Target, the molybdopterin synthase sulfur carrier subunit from Paenibacillus: MKIEISLFAGLAERLGTSRISLNCSESSLTAERLKKLLSDAYPDASPLISAAMVAVNQEYAAANCPIQEKDEIALIPPVSGG

Starting design, a 67-residue minibinder: PPSPAERRRLRAEIVEIPENLPQIAGAIGDLVRKAASGEEVSVKDLAFLINVAARRAKKLVETIAAL

Computed backbone of the complex, before any changes:
Amino acid sequence: MKIEISLFAGLAERLGTSRISLNCSESSLTAERLKKLLSDAYPDASPLISAAMVAVNQEYAAANCPIQEKDEIALIPPVSGG
Amino acid sequence: PPSPAERRRLRAEIVEIPENLPQIAGAIGDLVRKAASGEEVSVKDLAFLINVAARRAKKLVETIAAL
Repeated sequence: MKIEISLFAGLAERLGTSRISLNCSESSLTAERLKKLLSDAYPDASPLISAAMVAVNQEYAAANCPIQEKDEIALIPPVSGG
Repeated sequence: PPSPAERRRLRAEIVEIPENLPQIAGAIGDLVRKAASGEEVSVKDLAFLINVAARRAKKLVETIAAL
């Protein structure tokens, strides 16, 4: 399946884009697994990805929240120190 | 009335939700600053973040009310 992910704030800055695509062959995907796959694909951003909040279809997604190909997905990183 | 186990779960959510709201607000602020500087920003992305924040805040109110 192909997943489109919106990136915000420090994540968008770190990766140089506000949107990325992930192609995976997994039959089931959760928010936690998504973050793992992204961390593996973008190791320099892994700490920020690991700490990020996932939102699915405009709603907070717990670690076990299922993800489908047509879902609107966003990663929202922790607030940096002021 | 919630059971003791359900009450513990609700209290845990009350701790977690306030951590999420600053993250969402920070992302909204970033987009607003970019728009104010003349950068093209996605209205759909801004609406997405605003809705996430609103739904998270509503969940907080509902969780407190359920205690």

The binder lays two helices across the target's strands and neighbouring loops. The site includes a hydrophobic stretch formed by the target's Phe8, Met53, Ala55, Ala74 and Ile76, a loop running from Asn57 to Tyr60, and Pro77 and Pro78 near the tail. All structures and binding effects here are computed rather than measured, so they may be mistaken. Every mutation is in the binder, and each candidate is compared with the current lead, initially the starting design.

Q: What does D45K+L49Y do in the second helix?

A: The candidate ranks far lower. Asp45 and Leu49 both rest against the target's Phe8, and Leu49 also reaches Ile76. After the change, no reliable bound arrangement emerges. Either the reversed charge or the bulky ring could be responsible.

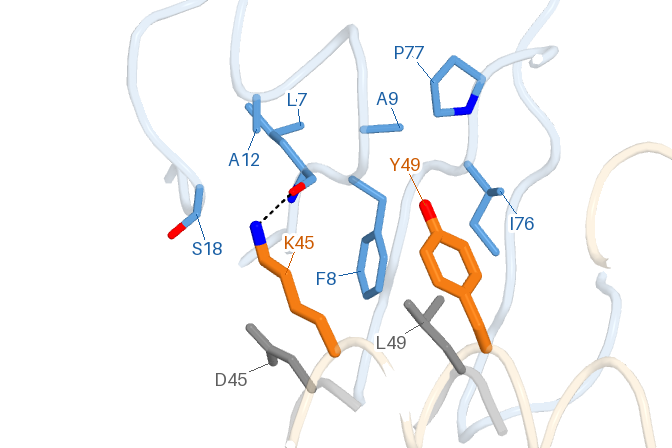
D45K+L49Y near the target's Phe8 and Ile76, with old side chains in gray, new ones in orange and target residues in blue. Only one of the repeated predictions is pictured each time, with dashes for its possible hydrogen bonds; a bond that most other predictions lack is treated as absent in the text.

Q: How does F48W fare?

A: The ranking is essentially unchanged, so the current lead stays. Tryptophan keeps phenylalanine's contacts with the target's Ala55, Gln58, Glu72 and Ala74, adds Asn57 and hydrogen bonds to Glu72. However, the binder's Asn51 loses its hydrogen bond to Gln58, and Arg55 loses its bond to that residue's backbone. The gains and losses may cancel.

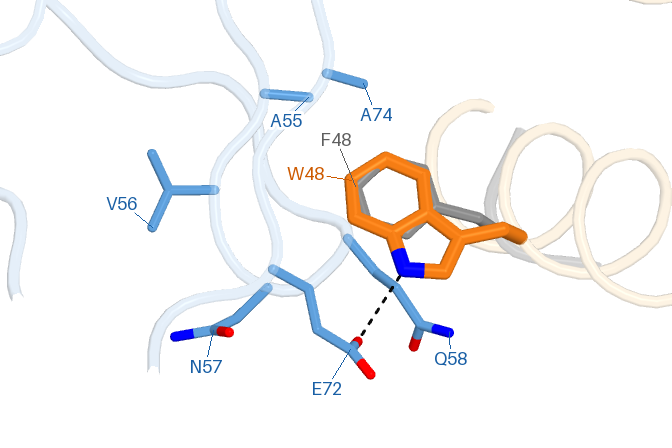
F48W beside the target's Ala55, Asn57, Gln58, Glu72 and Ala74.

Q: What about I24L, in the first helix?

A: It ranks about level and is not kept. Leucine touches the target's Met53, as isoleucine does, and also reaches Ile76. The position seems to accept either shape.

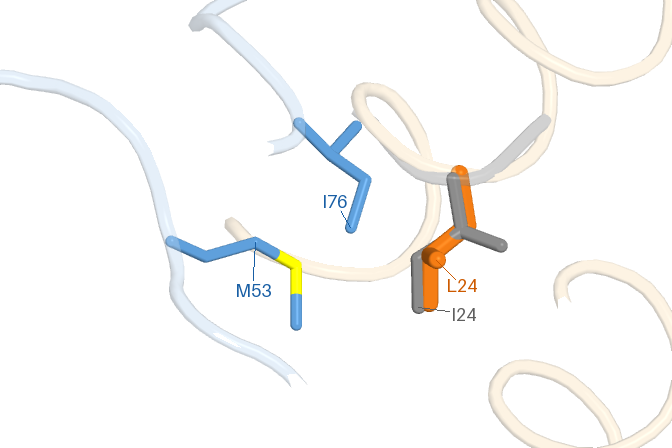
I24L with the target's Met53 and Ile76.

Q: What happens with Q23M+F48W?

A: The modelled interface improves, and this pair becomes the current lead. Gln23 hydrogen bonds to the target's backbone at Ile76 and Pro77. Methionine gives that up but lies against Ala52, Met53, Ile76, Pro77 and Pro78, a nonpolar surface suited to its flexible, greasy chain. Trp48 makes the same trade as before. Since F48W alone is neutral, Met23 probably drives the gain, though it may need its partner.

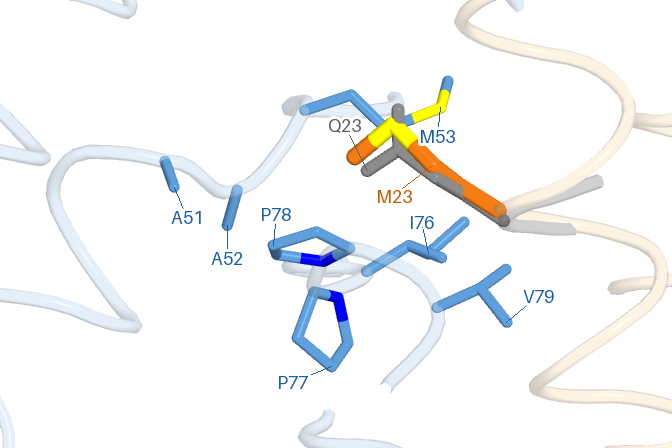
Q23M among the target's Ala52, Met53, Ile76, Pro77 and Pro78.

Q: And V52N, in the second helix?

A: This one ranks far lower. Val52 sits against the target's Ala55 and Gln58, whereas the asparagine version has no dependable predicted placement. A likely reason is that a polar amide is costly to bury where valine fits.

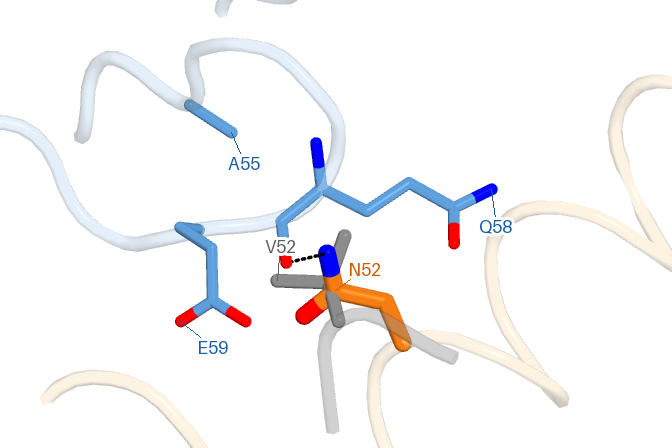
V52N near the target's Ala55, Gln58 and Glu59.

Q: What comes of P1S, at the binder's N-terminus?

A: The candidate ranks higher and takes over as the current lead. Neither proline nor serine keeps a steady hold on the target, so the contacts do not explain the gain.

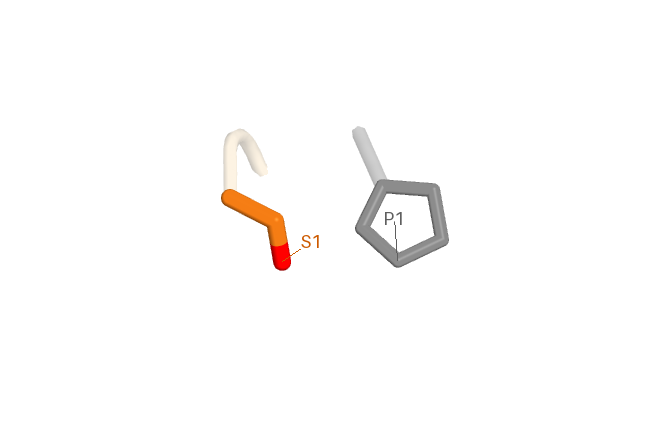
P1S, with the old binder laid onto the new pose and no target residue near enough to draw.

Q: How does W48H compare?

A: The modelled interface deteriorates. Of tryptophan's target partners, histidine keeps only Gln58, leaving Ala55, Asn57, Glu72 and Ala74. The binder's Asn51 regains its hydrogen bond to Gln58, apparently too little compensation. Since phenylalanine also serves here, broad hydrophobic coverage seems to be what the smaller, more polar ring lacks.

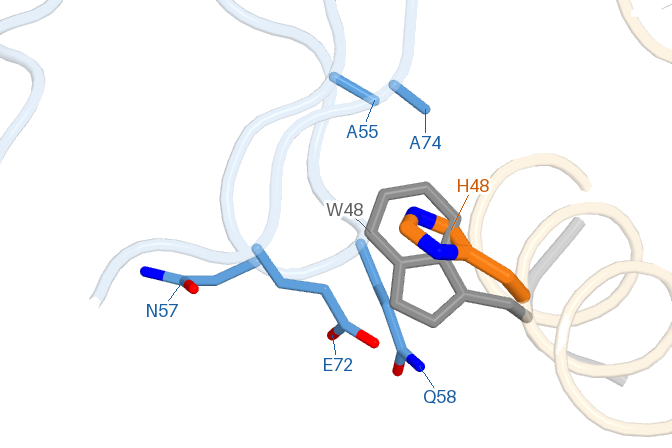
W48H with the target's Ala55, Asn57, Gln58, Glu72 and Ala74.

Q: What is the effect of L49S?

A: It ranks lower. Leucine bridges the target's Phe8 and Ile76, while serine only grazes Phe8. A new contact between the binder's Arg55 and the target's Glu59 does not rescue it. The short, polar side chain probably leaves a hydrophobic gap unfilled.

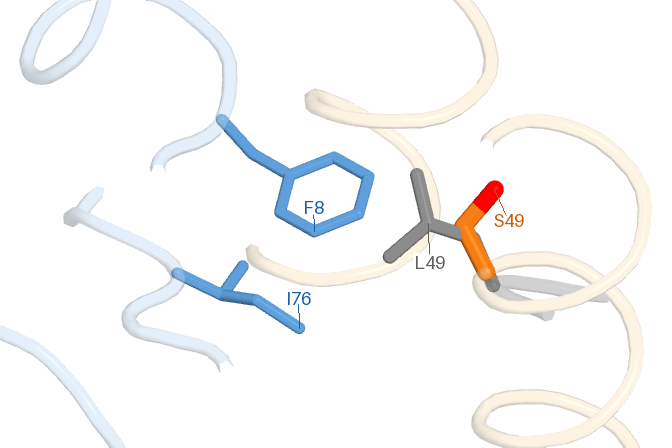
L49S beside the target's Phe8 and Ile76.

Q: How does I24M+D45E turn out?

A: The modelled interface deteriorates sharply. Met24 still meets the target's Met53, and Glu45 still meets Phe8, but the salt bridge that Asp45 makes to the target's Arg19 in the current lead is gone. The binder's Ala27 also leaves Phe8, and Asn51 leaves Gln58. Keeping the charge does not preserve the bridge here, although neither mutation can be blamed alone.

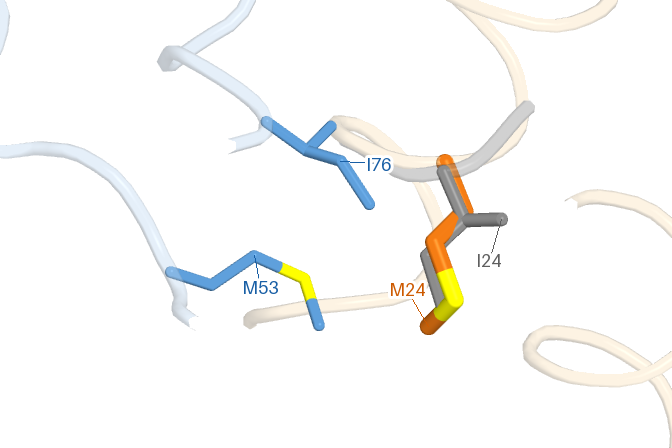
I24M near the target's Met53 and Ile76.

Q: Where does D45G+R55F land?

A: It ranks lower than the current lead. Glycine loses the salt bridge to the target's Arg19 and scarcely reaches Phe8, which the binder's Ala27 also stops touching. Phe55 stays against the target's Gln58 but cannot make arginine's hydrogen bonds to that residue and the Asn57 backbone. Both mutations remove polar interactions, and glycine may also loosen the helix.

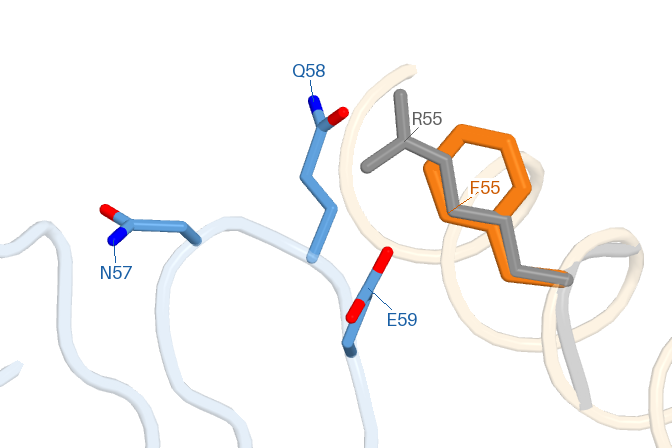
R55F beside the target's Asn57, Gln58 and Glu59.

Q: What does K34L+D45Y do across the two helices?

A: The candidate ranks much lower. Lys34 loses its salt bridge to the target's Glu13, and leucine finds no lasting contact. Tyr45 trades the bridge to Arg19 for packing against Phe8, Ala9 and Ile76. The binder shifts: its Lys44 and Trp48 reach the target's Phe8, while its Asn20 leaves Tyr60 and its Met23 leaves Ala52 and Pro77. New contacts in one place seem to come at the expense of the fit elsewhere.

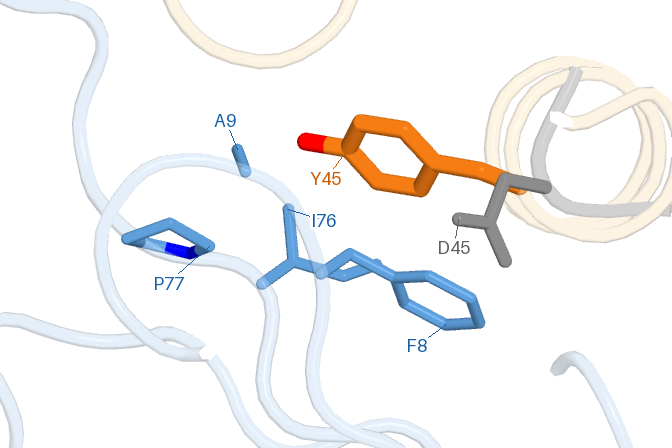
D45Y near the target's Phe8, Ala9, Ile76 and Pro77, with the old binder laid onto the new pose.

Q: And N51D?

A: The modelled interface holds steady, and the mutation is not kept. Aspartate touches the target's Gln58, as asparagine does, and adds a hydrogen bond to it. Meanwhile, the binder's Arg55 exchanges its bond to the Asn57 backbone for a salt bridge with Glu59. This looks like an even trade.

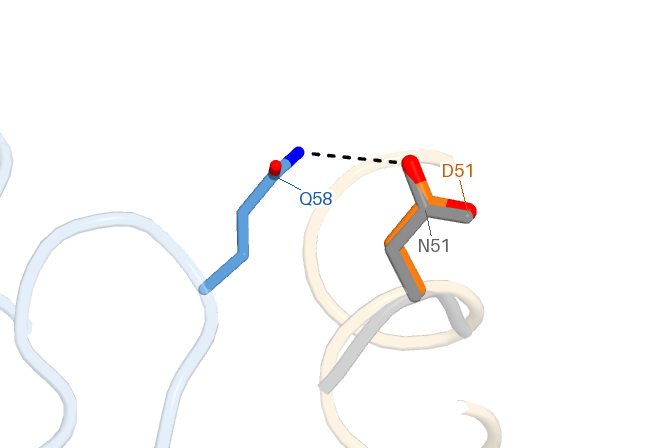
N51D next to the target's Gln58.

Q: How does M23R fare in the first helix?

A: It ranks lower. Arginine hydrogen bonds to the target's Ala51 backbone and keeps Pro77 and Pro78, but gives up methionine's packing with Ala52, Met53 and Ile76, even as the binder's Arg55 gains a salt bridge to Glu59. As with glutamine, a backbone hydrogen bond appears to be worth less here than nonpolar coverage.

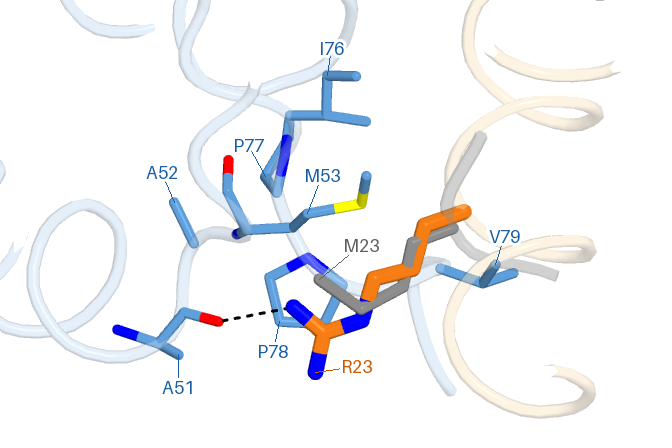
M23R with the target's Ala51, Ala52, Met53, Ile76, Pro77 and Pro78.

Q: What happens with P18T, also in the first helix?

A: The modelled interface improves greatly, making this the current lead. Neither residue has a steady target contact. The binder's Arg55 gains packing and a salt bridge with the target's Glu59, but that bridge also appears in candidates that do not improve. Proline lacks the backbone NH used in helical hydrogen bonding, so replacing it may let the helix settle better, although the contacts cannot confirm this.

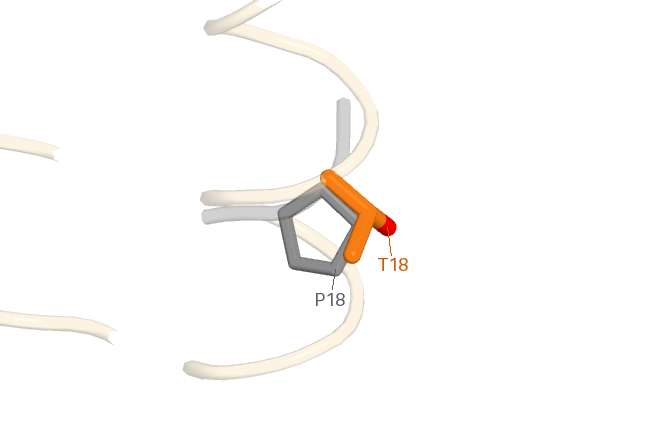
P18T, with no target residue close enough to be drawn.

Q: What does the charge reversal E16R do?

A: The ranking hardly moves, and the current lead stays. Glu16 hydrogen bonds to the target's Tyr60 and lies against it, while arginine merely brushes it. That interaction seems to contribute little.

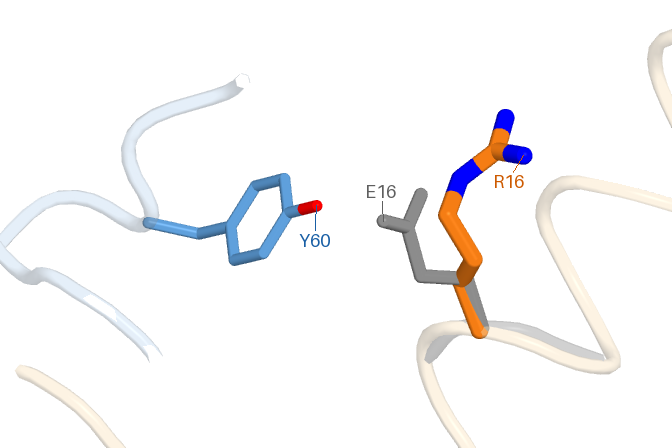
E16R beside the target's Tyr60.

Q: And E16I, at the same position?

A: It too ranks about the same and is set aside. Isoleucine touches the target's Tyr60 without a hydrogen bond. Acidic, basic and nonpolar side chains thus all appear acceptable here.

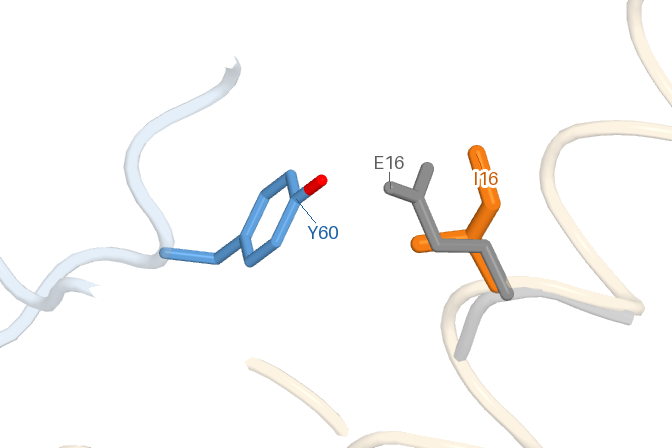
E16I beside the target's Tyr60.

Q: What comes of L49E+V52L?

A: The modelled interface deteriorates badly. Glu49 keeps the target's Phe8 but loses Ile76, and Leu52 adds Glu59 to valine's contacts with Ala55 and Gln58. The binder's Trp48 reaches Phe8, but Ala27 and Leu31 leave it, and Arg55 loses its salt bridge. A charge on the hydrophobic patch is a plausible cause, consistent with L49S, though the larger Leu52 may contribute.

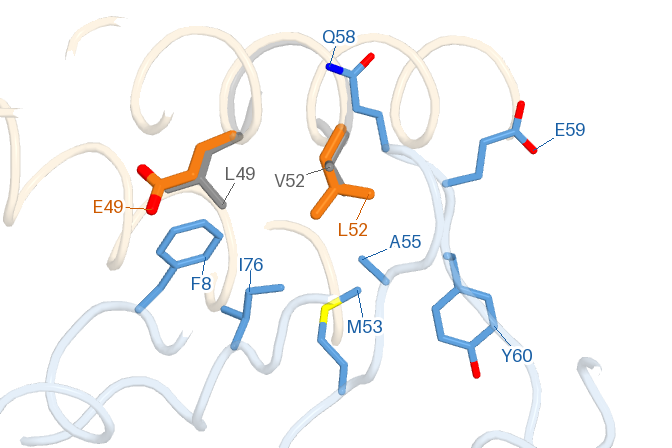
L49E+V52L with the target's Phe8, Ala55, Gln58, Glu59 and Ile76.

Q: How does R55K compare?

A: There is no clear change in rank, so Arg55 remains. Lysine keeps the hydrogen bond to the target's Gln58 and the packing with Gln58 and Glu59. It loses the Asn57 backbone bond and the Glu59 salt bridge, suggesting that neither is essential.

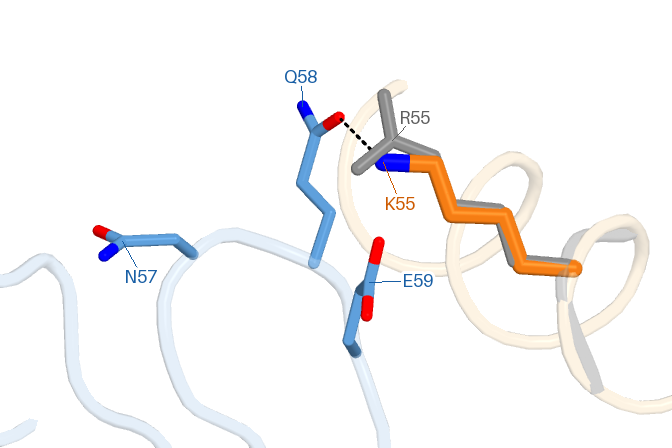
R55K near the target's Asn57, Gln58 and Glu59.

The best design overall carries P1S+P18T+Q23M+F48W. It ranks far higher than the start, and its interface is predicted with confidence.

Final design: SPSPAERRRLRAEIVEITENLPMIAGAIGDLVRKAASGEEVSVKDLAWLINVAARRAKKLVETIAAL

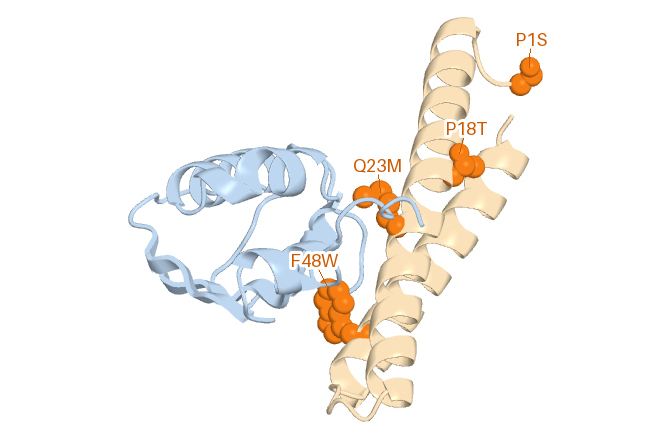
The final complex, with the target in pale blue, the binder in pale orange and the side chains that differ from the start as orange spheres.

For this target, the predictions favor a hydrophobic centre. The binder does best with methionine at 23 across the target's Ala52, Met53 and Ile76 to Pro78, and with tryptophan or phenylalanine at 48 over Ala55 and Ala74. Leu49 spans the target's Phe8 and Ile76, Val52 sits against Ala55 and Gln58, and isoleucine or leucine at 24 covers Met53. The polar replacements tried at 23, 48, 49 and 52 all rank lower and are best avoided.

Around that centre, the predictions favor keeping the binder's Asp45, paired with the target's Arg19, and Lys34, paired with Glu13, although both are only ever changed alongside another mutation. Arginine or lysine suits binder position 55 beside the target's Gln58, asparagine or aspartate suits 51, and 16 is permissive. Away from the contact surface, the predictions prefer serine at 1 and threonine at 18 to the original prolines.